Fitting a minibinder to a type III secretion protein

A strip of hydrophobic side chains bordered by charged ones poses a double problem: a binder must cover the greasy surface while leaving the polar groups with either a partner or access to water. The target here, a type III secretion protein from Burkholderiaceae, presented such a site on its helices, and the starting design was a 94-residue helical minibinder. Neither structures nor outcomes were measured: every effect on binding was judged from how a structure prediction model rated the interface.

Target sequence, possibly one domain of the protein: MYEALEACAADFNNLPQIITDASKVETIRSALDATARRIAEDTGETEVDRDSLAKLYRGLLAASRIVAQLHEKRSTG

Starting binder: HSLKERKKKRIRRSLRMLDTVKILIALITHAIAIIIRLGAQKLAEEGYSPKGIADYLNNSPDLKDGIKQYKALMALDKETDARIAGNKAELAAL

The predicted pose of the binder on its target:
Amino acid sequence: MYEALEACAADFNNLPQIITDASKVETIRSALDATARRIAEDTGETEVDRDSLAKLYRGLLAASRIVAQLHEKRSTG
Amino acid sequence: HSLKERKKKRIRRSLRMLDTVKILIALITHAIAIIIRLGAQKLAEEGYSPKGIADYLNNSPDLKDGIKQYKALMALDKETDARIAGNKAELAAL
């Protein structure tokens, strides 16, 4: 389920070098968004599991939006 | 025999899900922290004062939401640790 995001973990460490590269930024954003979609499709077995999944979902979307904002800032500057 | 093994299987399935939650929390919080740090570093390199950097961060809805979600995930991390410990104790008692 989360292999794409795990593969991007090293890319997050290299983010300063790649934040202006539209292709690499899109790869990172795509992994974040795909993980969020997968989590949104998951039906938690318990209320606590559903609450945990909702928090992960919101965190992934928050990260994706910030990456996009920083890429836009660096690209237009 | 059969009921005990079904309960053990359920607990092991829950532990695998909780391990995945821990990994995702670590990845997401790490990503948010790095991204916010990059924004602040760029502004400092351009000569913005600490107040100017704080004003920029406070005027970005996405960065404000990122900080909010970072804090929520840190709380979830502690809750998840407690659930893992409880599940491990329950499994050991079977």

The binder met the target mainly through its first and third helices. The first laid V21, L24, I28, I32 and I35 along a nonpolar stretch that included target L56, L60, A63 and I66. The third ran alongside, with binder D65 and R83 forming salt bridges to target R65 and D49. Each mutant was made from, and compared with, the best design so far, called the template.

The first mutant changed I to N at position 28, and predicted affinity decreased. In the binder's first helix, the isoleucine had rested against target L56, G59 and L60. Asparagine still touched G59 and L60 and made hydrogen bonds to the target backbone at L56 and L60, but these probably did not repay the cost of removing an amide from water.

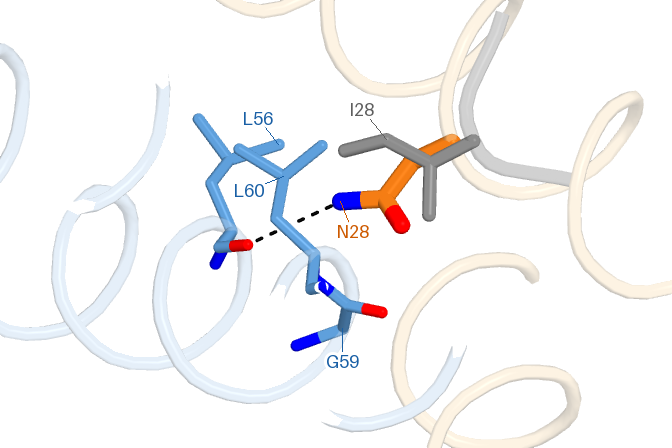
I to N at position 28, with the old side chain in gray, the new one in orange, and target L56, G59 and L60 in blue. Each close-up shows one of several predicted models, with close polar atoms joined by dashes; the description keeps to bonds found in a majority of the models.

A mutant combining I to T at position 25, Y to F at position 56 and L to Q at position 76 was inferior by the score. Binder residue 25 stayed at the fringe, F56 settled against target Q69 and K73, and Q76 added a hydrogen bond to target S52. Elsewhere, binder H30 lost its hydrogen bond to target N13 and binder M17 left target L53. No single substitution could be blamed.

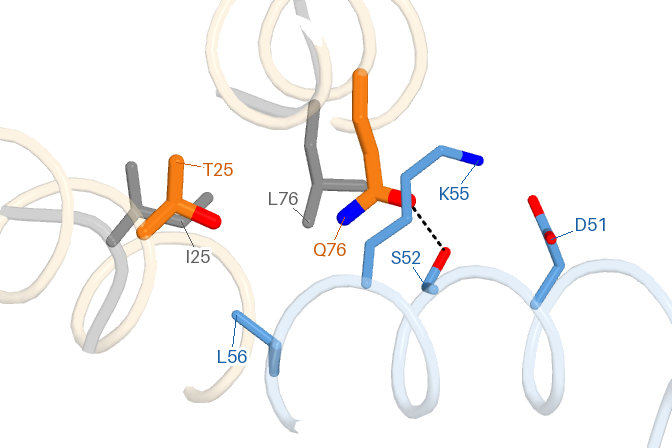
L to Q at position 76 and I to T at position 25, with target S52, K55 and L56.

Changing L to A at position 63, in the third helix, left predicted affinity about the same. The leucine had leaned on target I66, which alanine hardly reached, while binder I36 picked up a contact with that residue. The leucine apparently contributed little that could not be replaced, and the template was kept.

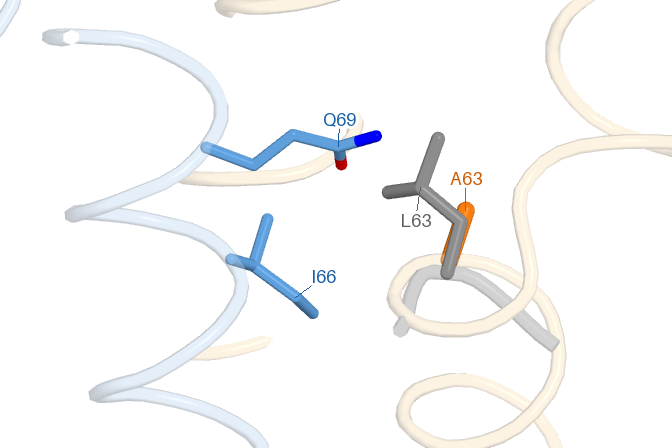
L to A at position 63, beside target I66 and Q69.

With L to F at position 63, the binder was predicted to bind much more tightly. The ring kept the contact with target I66 and extended to Q69 and L70, and binder L38 gained contacts with target I19 and L70. Phenylalanine probably covered a patch that neither leucine nor alanine could span. This mutant became the template.

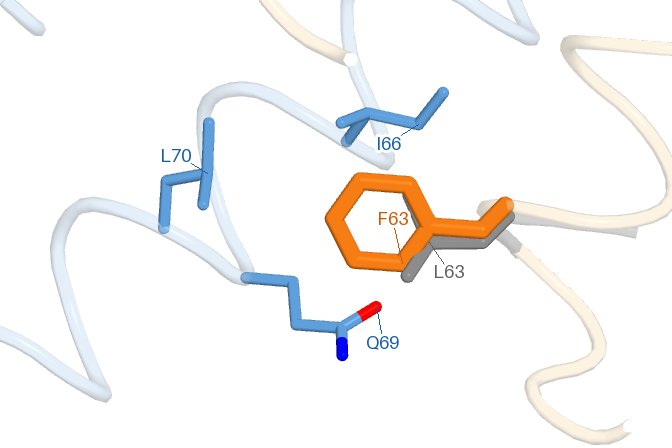
L to F at position 63, with target I66, Q69 and L70.

Next came M to K at position 17, I to F at position 25 and Y to Q at position 56, and predicted affinity fell sharply. Binder M17 had no steady partner in this template, and lysine only brushed target D42, E45 and D49, forming no salt bridge. Binder F25 stayed marginal, Q56 made no lasting contact, and K42 slipped off target R74. These modest changes did not explain so large a loss.

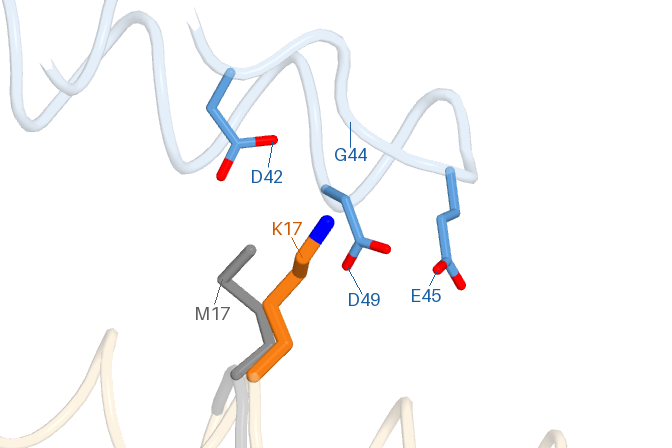
M to K at position 17, near target D42, G44, E45 and D49.

The substitution of L to V at position 27 was expected to reduce affinity. From the first helix, leucine had reached target Y2, L5 and E6, whereas valine reached only L5. Both side chains are hydrophobic, so the likely cost was lost length, perhaps compounded by valine's weaker preference for helices.

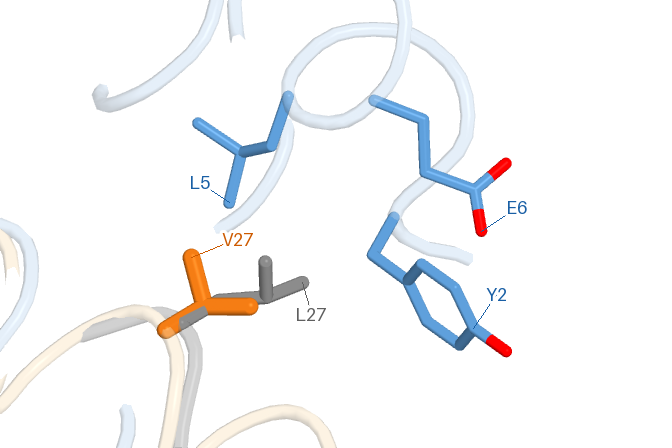
L to V at position 27, facing target Y2, L5 and E6.

A mutant with D to V at position 65 was predicted to bind more weakly. The aspartate on the third helix had formed a salt bridge with target R65, while valine merely grazed target A62. The binder seemed to have given up a useful charge pair for almost no new packing.

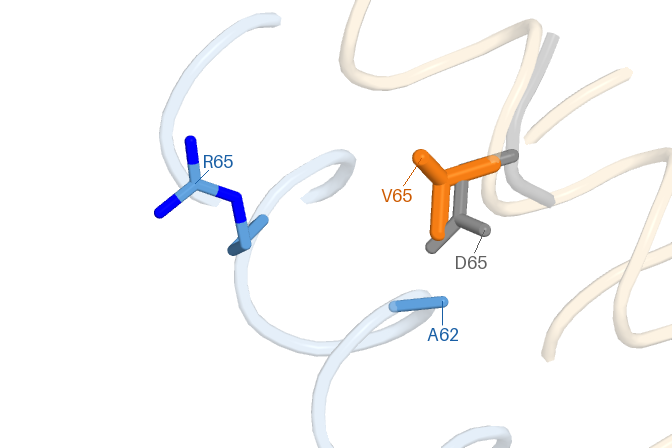
D to V at position 65, with target A62 and R65.

Changing I to R at position 32 gave a mutant far inferior by the score. The isoleucine had sat against target A63, in the middle of the nonpolar strip. No reliable arrangement of the complex emerged with arginine, so its contacts could not be read. A long, charged side chain probably found neither room nor a compensating charge there.

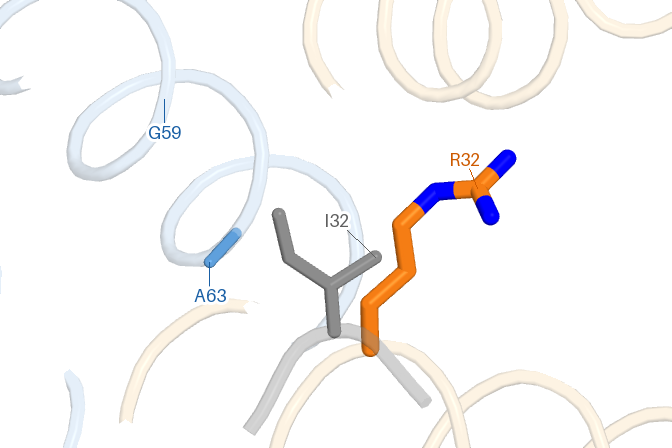
I to R at position 32, with target G59 and A63.

For M to H at position 17, predicted affinity decreased. Histidine lay against target D49 and L53, where methionine had made no consistent contact, so the contacts alone did not account for the result. Partly burying a polar ring may have cost more than it returned.

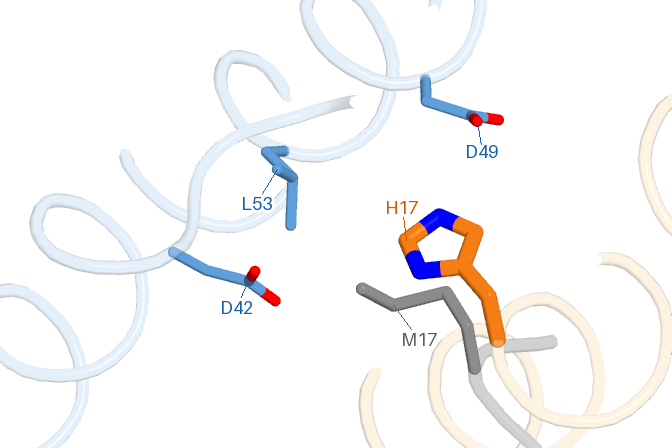
M to H at position 17, near target D42, D49 and L53.

Together, S to V at position 60, F to Q at position 63 and R to Y at position 83 were expected to reduce affinity greatly. The model could not place this binder with confidence. Binder S60, in a loop, had only skimmed target Q69, but the other substitutions removed the ring covering target I66, Q69 and L70 and the charge paired with target D49. Losing the ring was a plausible cause, though this mutant did not isolate it.

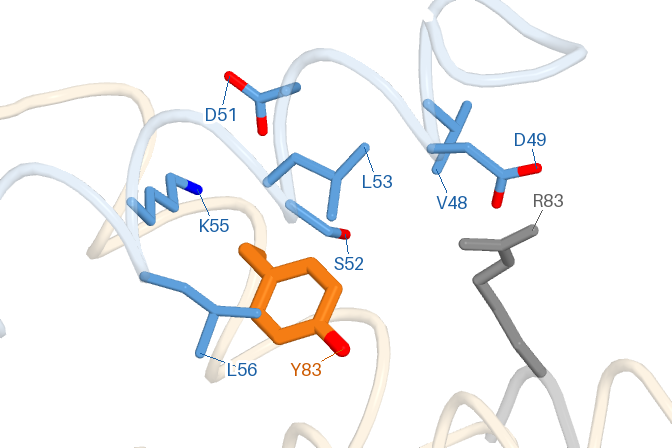
R to Y at position 83, overlaid on the template's pose, with target V48, D49 and S52.

The mutant carrying L to K at position 27, Y to S at position 56 and L to F at position 76 was predicted to bind far more weakly. Lysine made only glancing contact with target Y2, L5 and E6, where leucine had fitted closely, and binder S56 lay off the interface. Binder F76 added target L56 to its neighbours. A salt bridge formed between binder E79 and target K55, while the one between binder R13 and target E45 broke. The loss of packing at position 27 echoed the valine mutant and may have contributed.

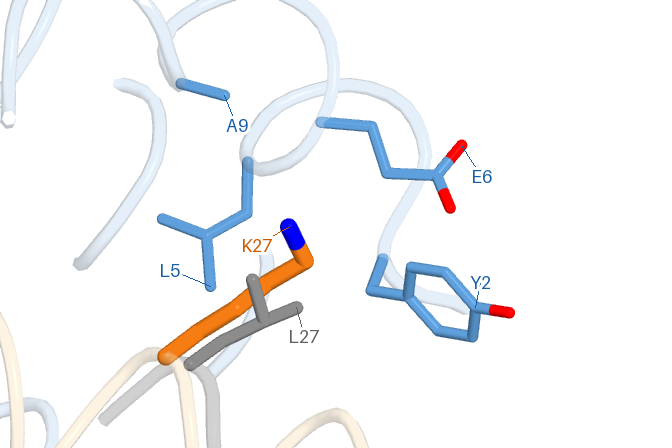
L to K at position 27, with target Y2, L5, E6 and A9.

After I to F at position 23, D to S at position 62 and L to Y at position 76, predicted affinity dropped steeply. Binder residue 23 shifted from target Y2 to E6, while S62 and Y76 gained hydrogen bonds to target Q69 and S52, respectively. Binder T20 also lost target Y2, and binder R13 lost its salt bridge. The new hydrogen bonds apparently could not offset the combined disturbance.

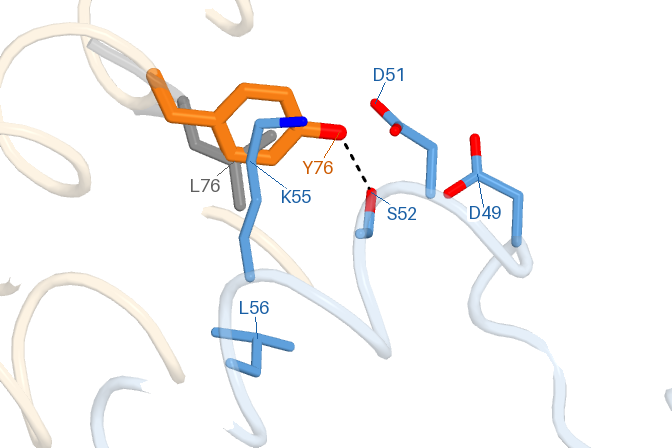
L to Y at position 76, among target D49, S52, K55 and L56.

The substitution of I to A at position 35 was expected to enhance affinity. Isoleucine, on the first helix, had touched target F12, A63, I66, V67 and L70. Alanine kept only I66, which binder I36 now also reached. A long contact list can reflect crowding, and the smaller, helix-favoring residue may have let the two proteins settle together more comfortably. This mutant became the template, carrying F63 with it.

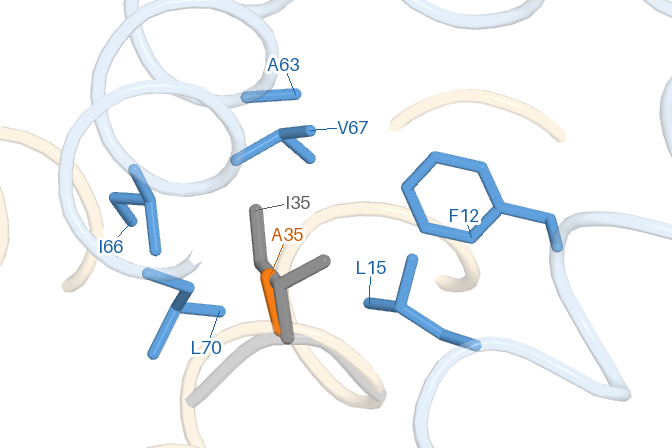
I to A at position 35, surrounded by target F12, L15, A63, I66, V67 and L70.

With A to W at position 35, the design was far inferior by the score. Tryptophan regained all of isoleucine's old neighbours and also reached target L15, I28 and L32. Further along the helix, however, binder L27 lost target Y2 and E6, and binder I28 lost target L56. The bulky ring probably acted as a wedge, consistent with alanine ranking above isoleucine here.

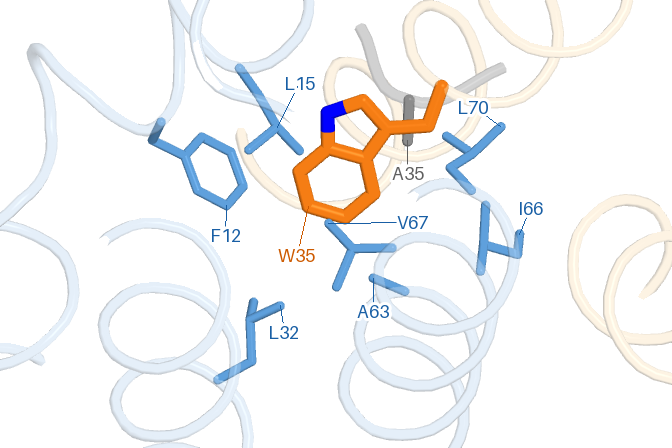
A to W at position 35, with target F12, L15, L32, I66 and L70.

Predicted affinity was essentially unchanged by I to V at position 36. The shorter side chain nearly lost touch with target I66, suggesting that this contact mattered little. The template kept its isoleucine.

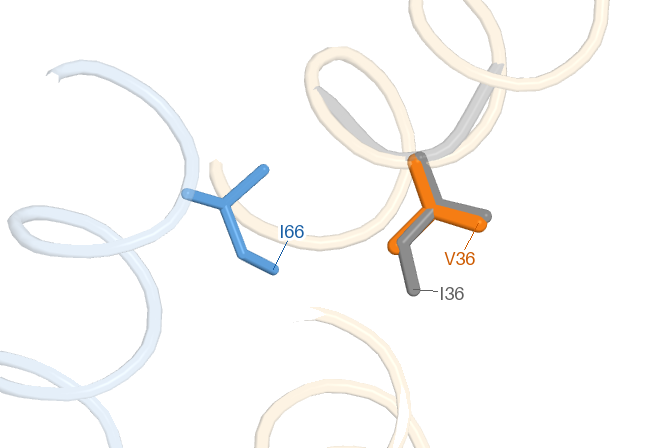
I to V at position 36, beside target I66.

Combining M to F at position 17, K to I at position 42 and D to N at position 62 increased predicted affinity. Binder F17 covered target D49 as well as L53, the methionine's partner in this template. Binder I42 lay against target K73 and R74, replacing a lysine that had hovered near like charges, and binder E45 gained a salt bridge to target R74. Binder N62 kept its contact with target R65 and added a hydrogen bond to target Q69. Any of these could have helped, and all three substitutions entered the template.

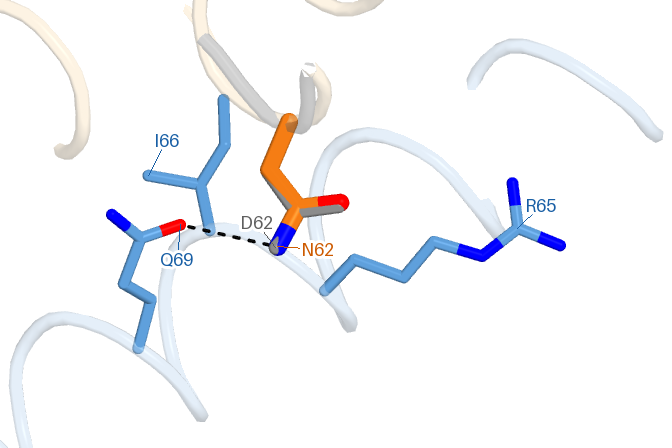
D to N at position 62, with target R65, I66 and Q69.

A mutant with F to V at position 17, I to A at position 28 and R to K at position 83 was predicted to bind more weakly. Valine met target E47 and V48 instead of D49 and L53. Alanine retained target L60 but lost L56 and G59, and lysine did not preserve the salt bridge to target D49. Thinner packing at position 28 was a reasonable suspect, given the asparagine result, but the effects could not be separated.

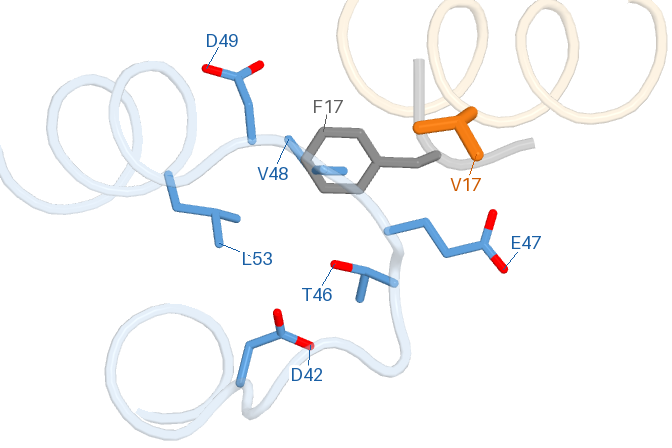
F to V at position 17, near target E47, V48, D49 and L53.

Changing I to T at position 34 made little difference to the score and was not carried forward. Threonine kept the contact with target F12 and gave up L15. This first-helix position seemed to tolerate a smaller, more polar residue.

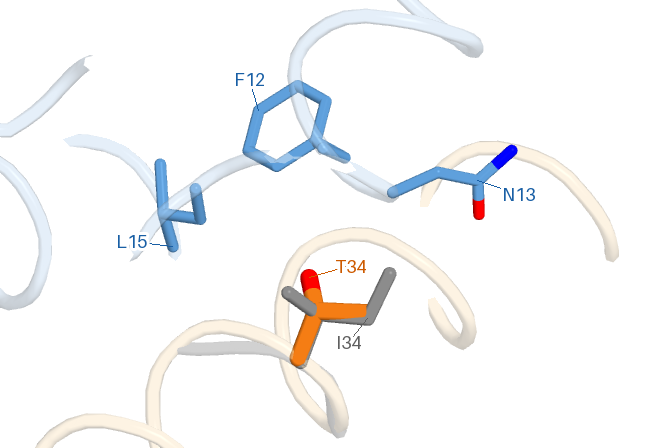
I to T at position 34, with target F12, N13 and L15.

With R to D at position 83, the binder was predicted to bind about as tightly as the template, which was retained. Aspartate lost the salt bridge to target D49 and scarcely touched target V48. Because even a charge reversal was tolerated, this pairing at the end of the interface probably added little, as is common for salt bridges exposed to water.

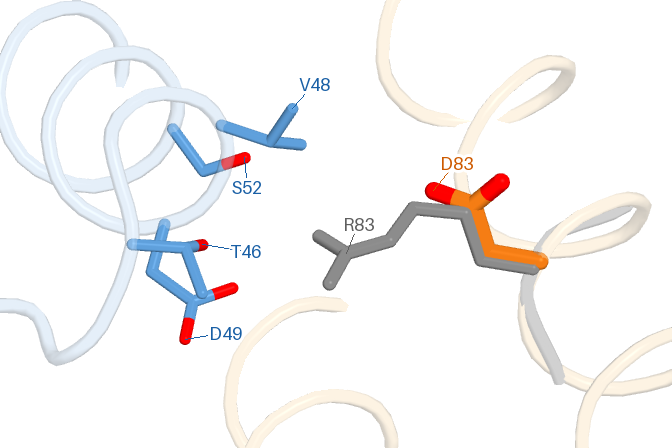
R to D at position 83, with target T46, V48, D49 and S52.

The best design overall carried M to F at position 17, I to A at position 35, K to I at position 42, D to N at position 62 and L to F at position 63. It was predicted to bind far more tightly than the start, and its interface was modelled with confidence.

Final binder: HSLKERKKKRIRRSLRFLDTVKILIALITHAIAIAIRLGAQILAEEGYSPKGIADYLNNSPNFKDGIKQYKALMALDKETDARIAGNKAELAAL

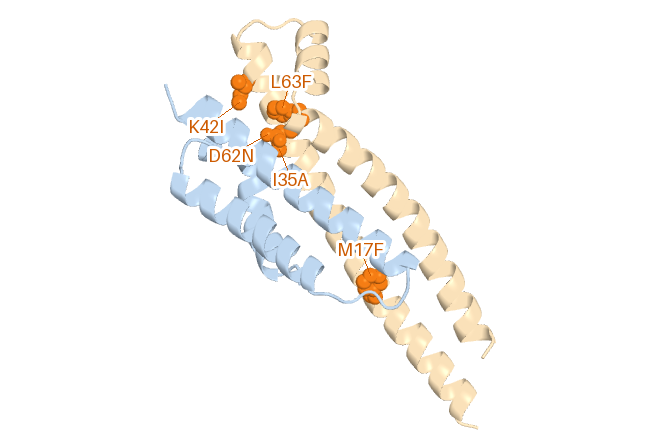
The final complex, with the target in pale blue, the binder in pale orange and the side chains that differ from the start as orange spheres.

Against this target, the predictions favored a hydrophobic binder face with side chains sized to their places. The clearest preferences were phenylalanine at position 63, spanning target I66, Q69 and L70, and a small alanine at position 35. Binder L27, I28 and I32 each outranked their replacements, covering the region around target Y2 and L5 and the strip from target L56 to A63.

At the rim, the predictions favored aspartate at binder position 65, opposite target R65. Binder F17, I42 and N62 were favored as a set, while positions 34, 36 and 83 tolerated the single substitutions tried. For predicted affinity, the changes to avoid were polar or charged residues at positions 28 and 32, a shorter side chain at 27, histidine at 17 and bulk at 35, even when they brought extra contacts or hydrogen bonds.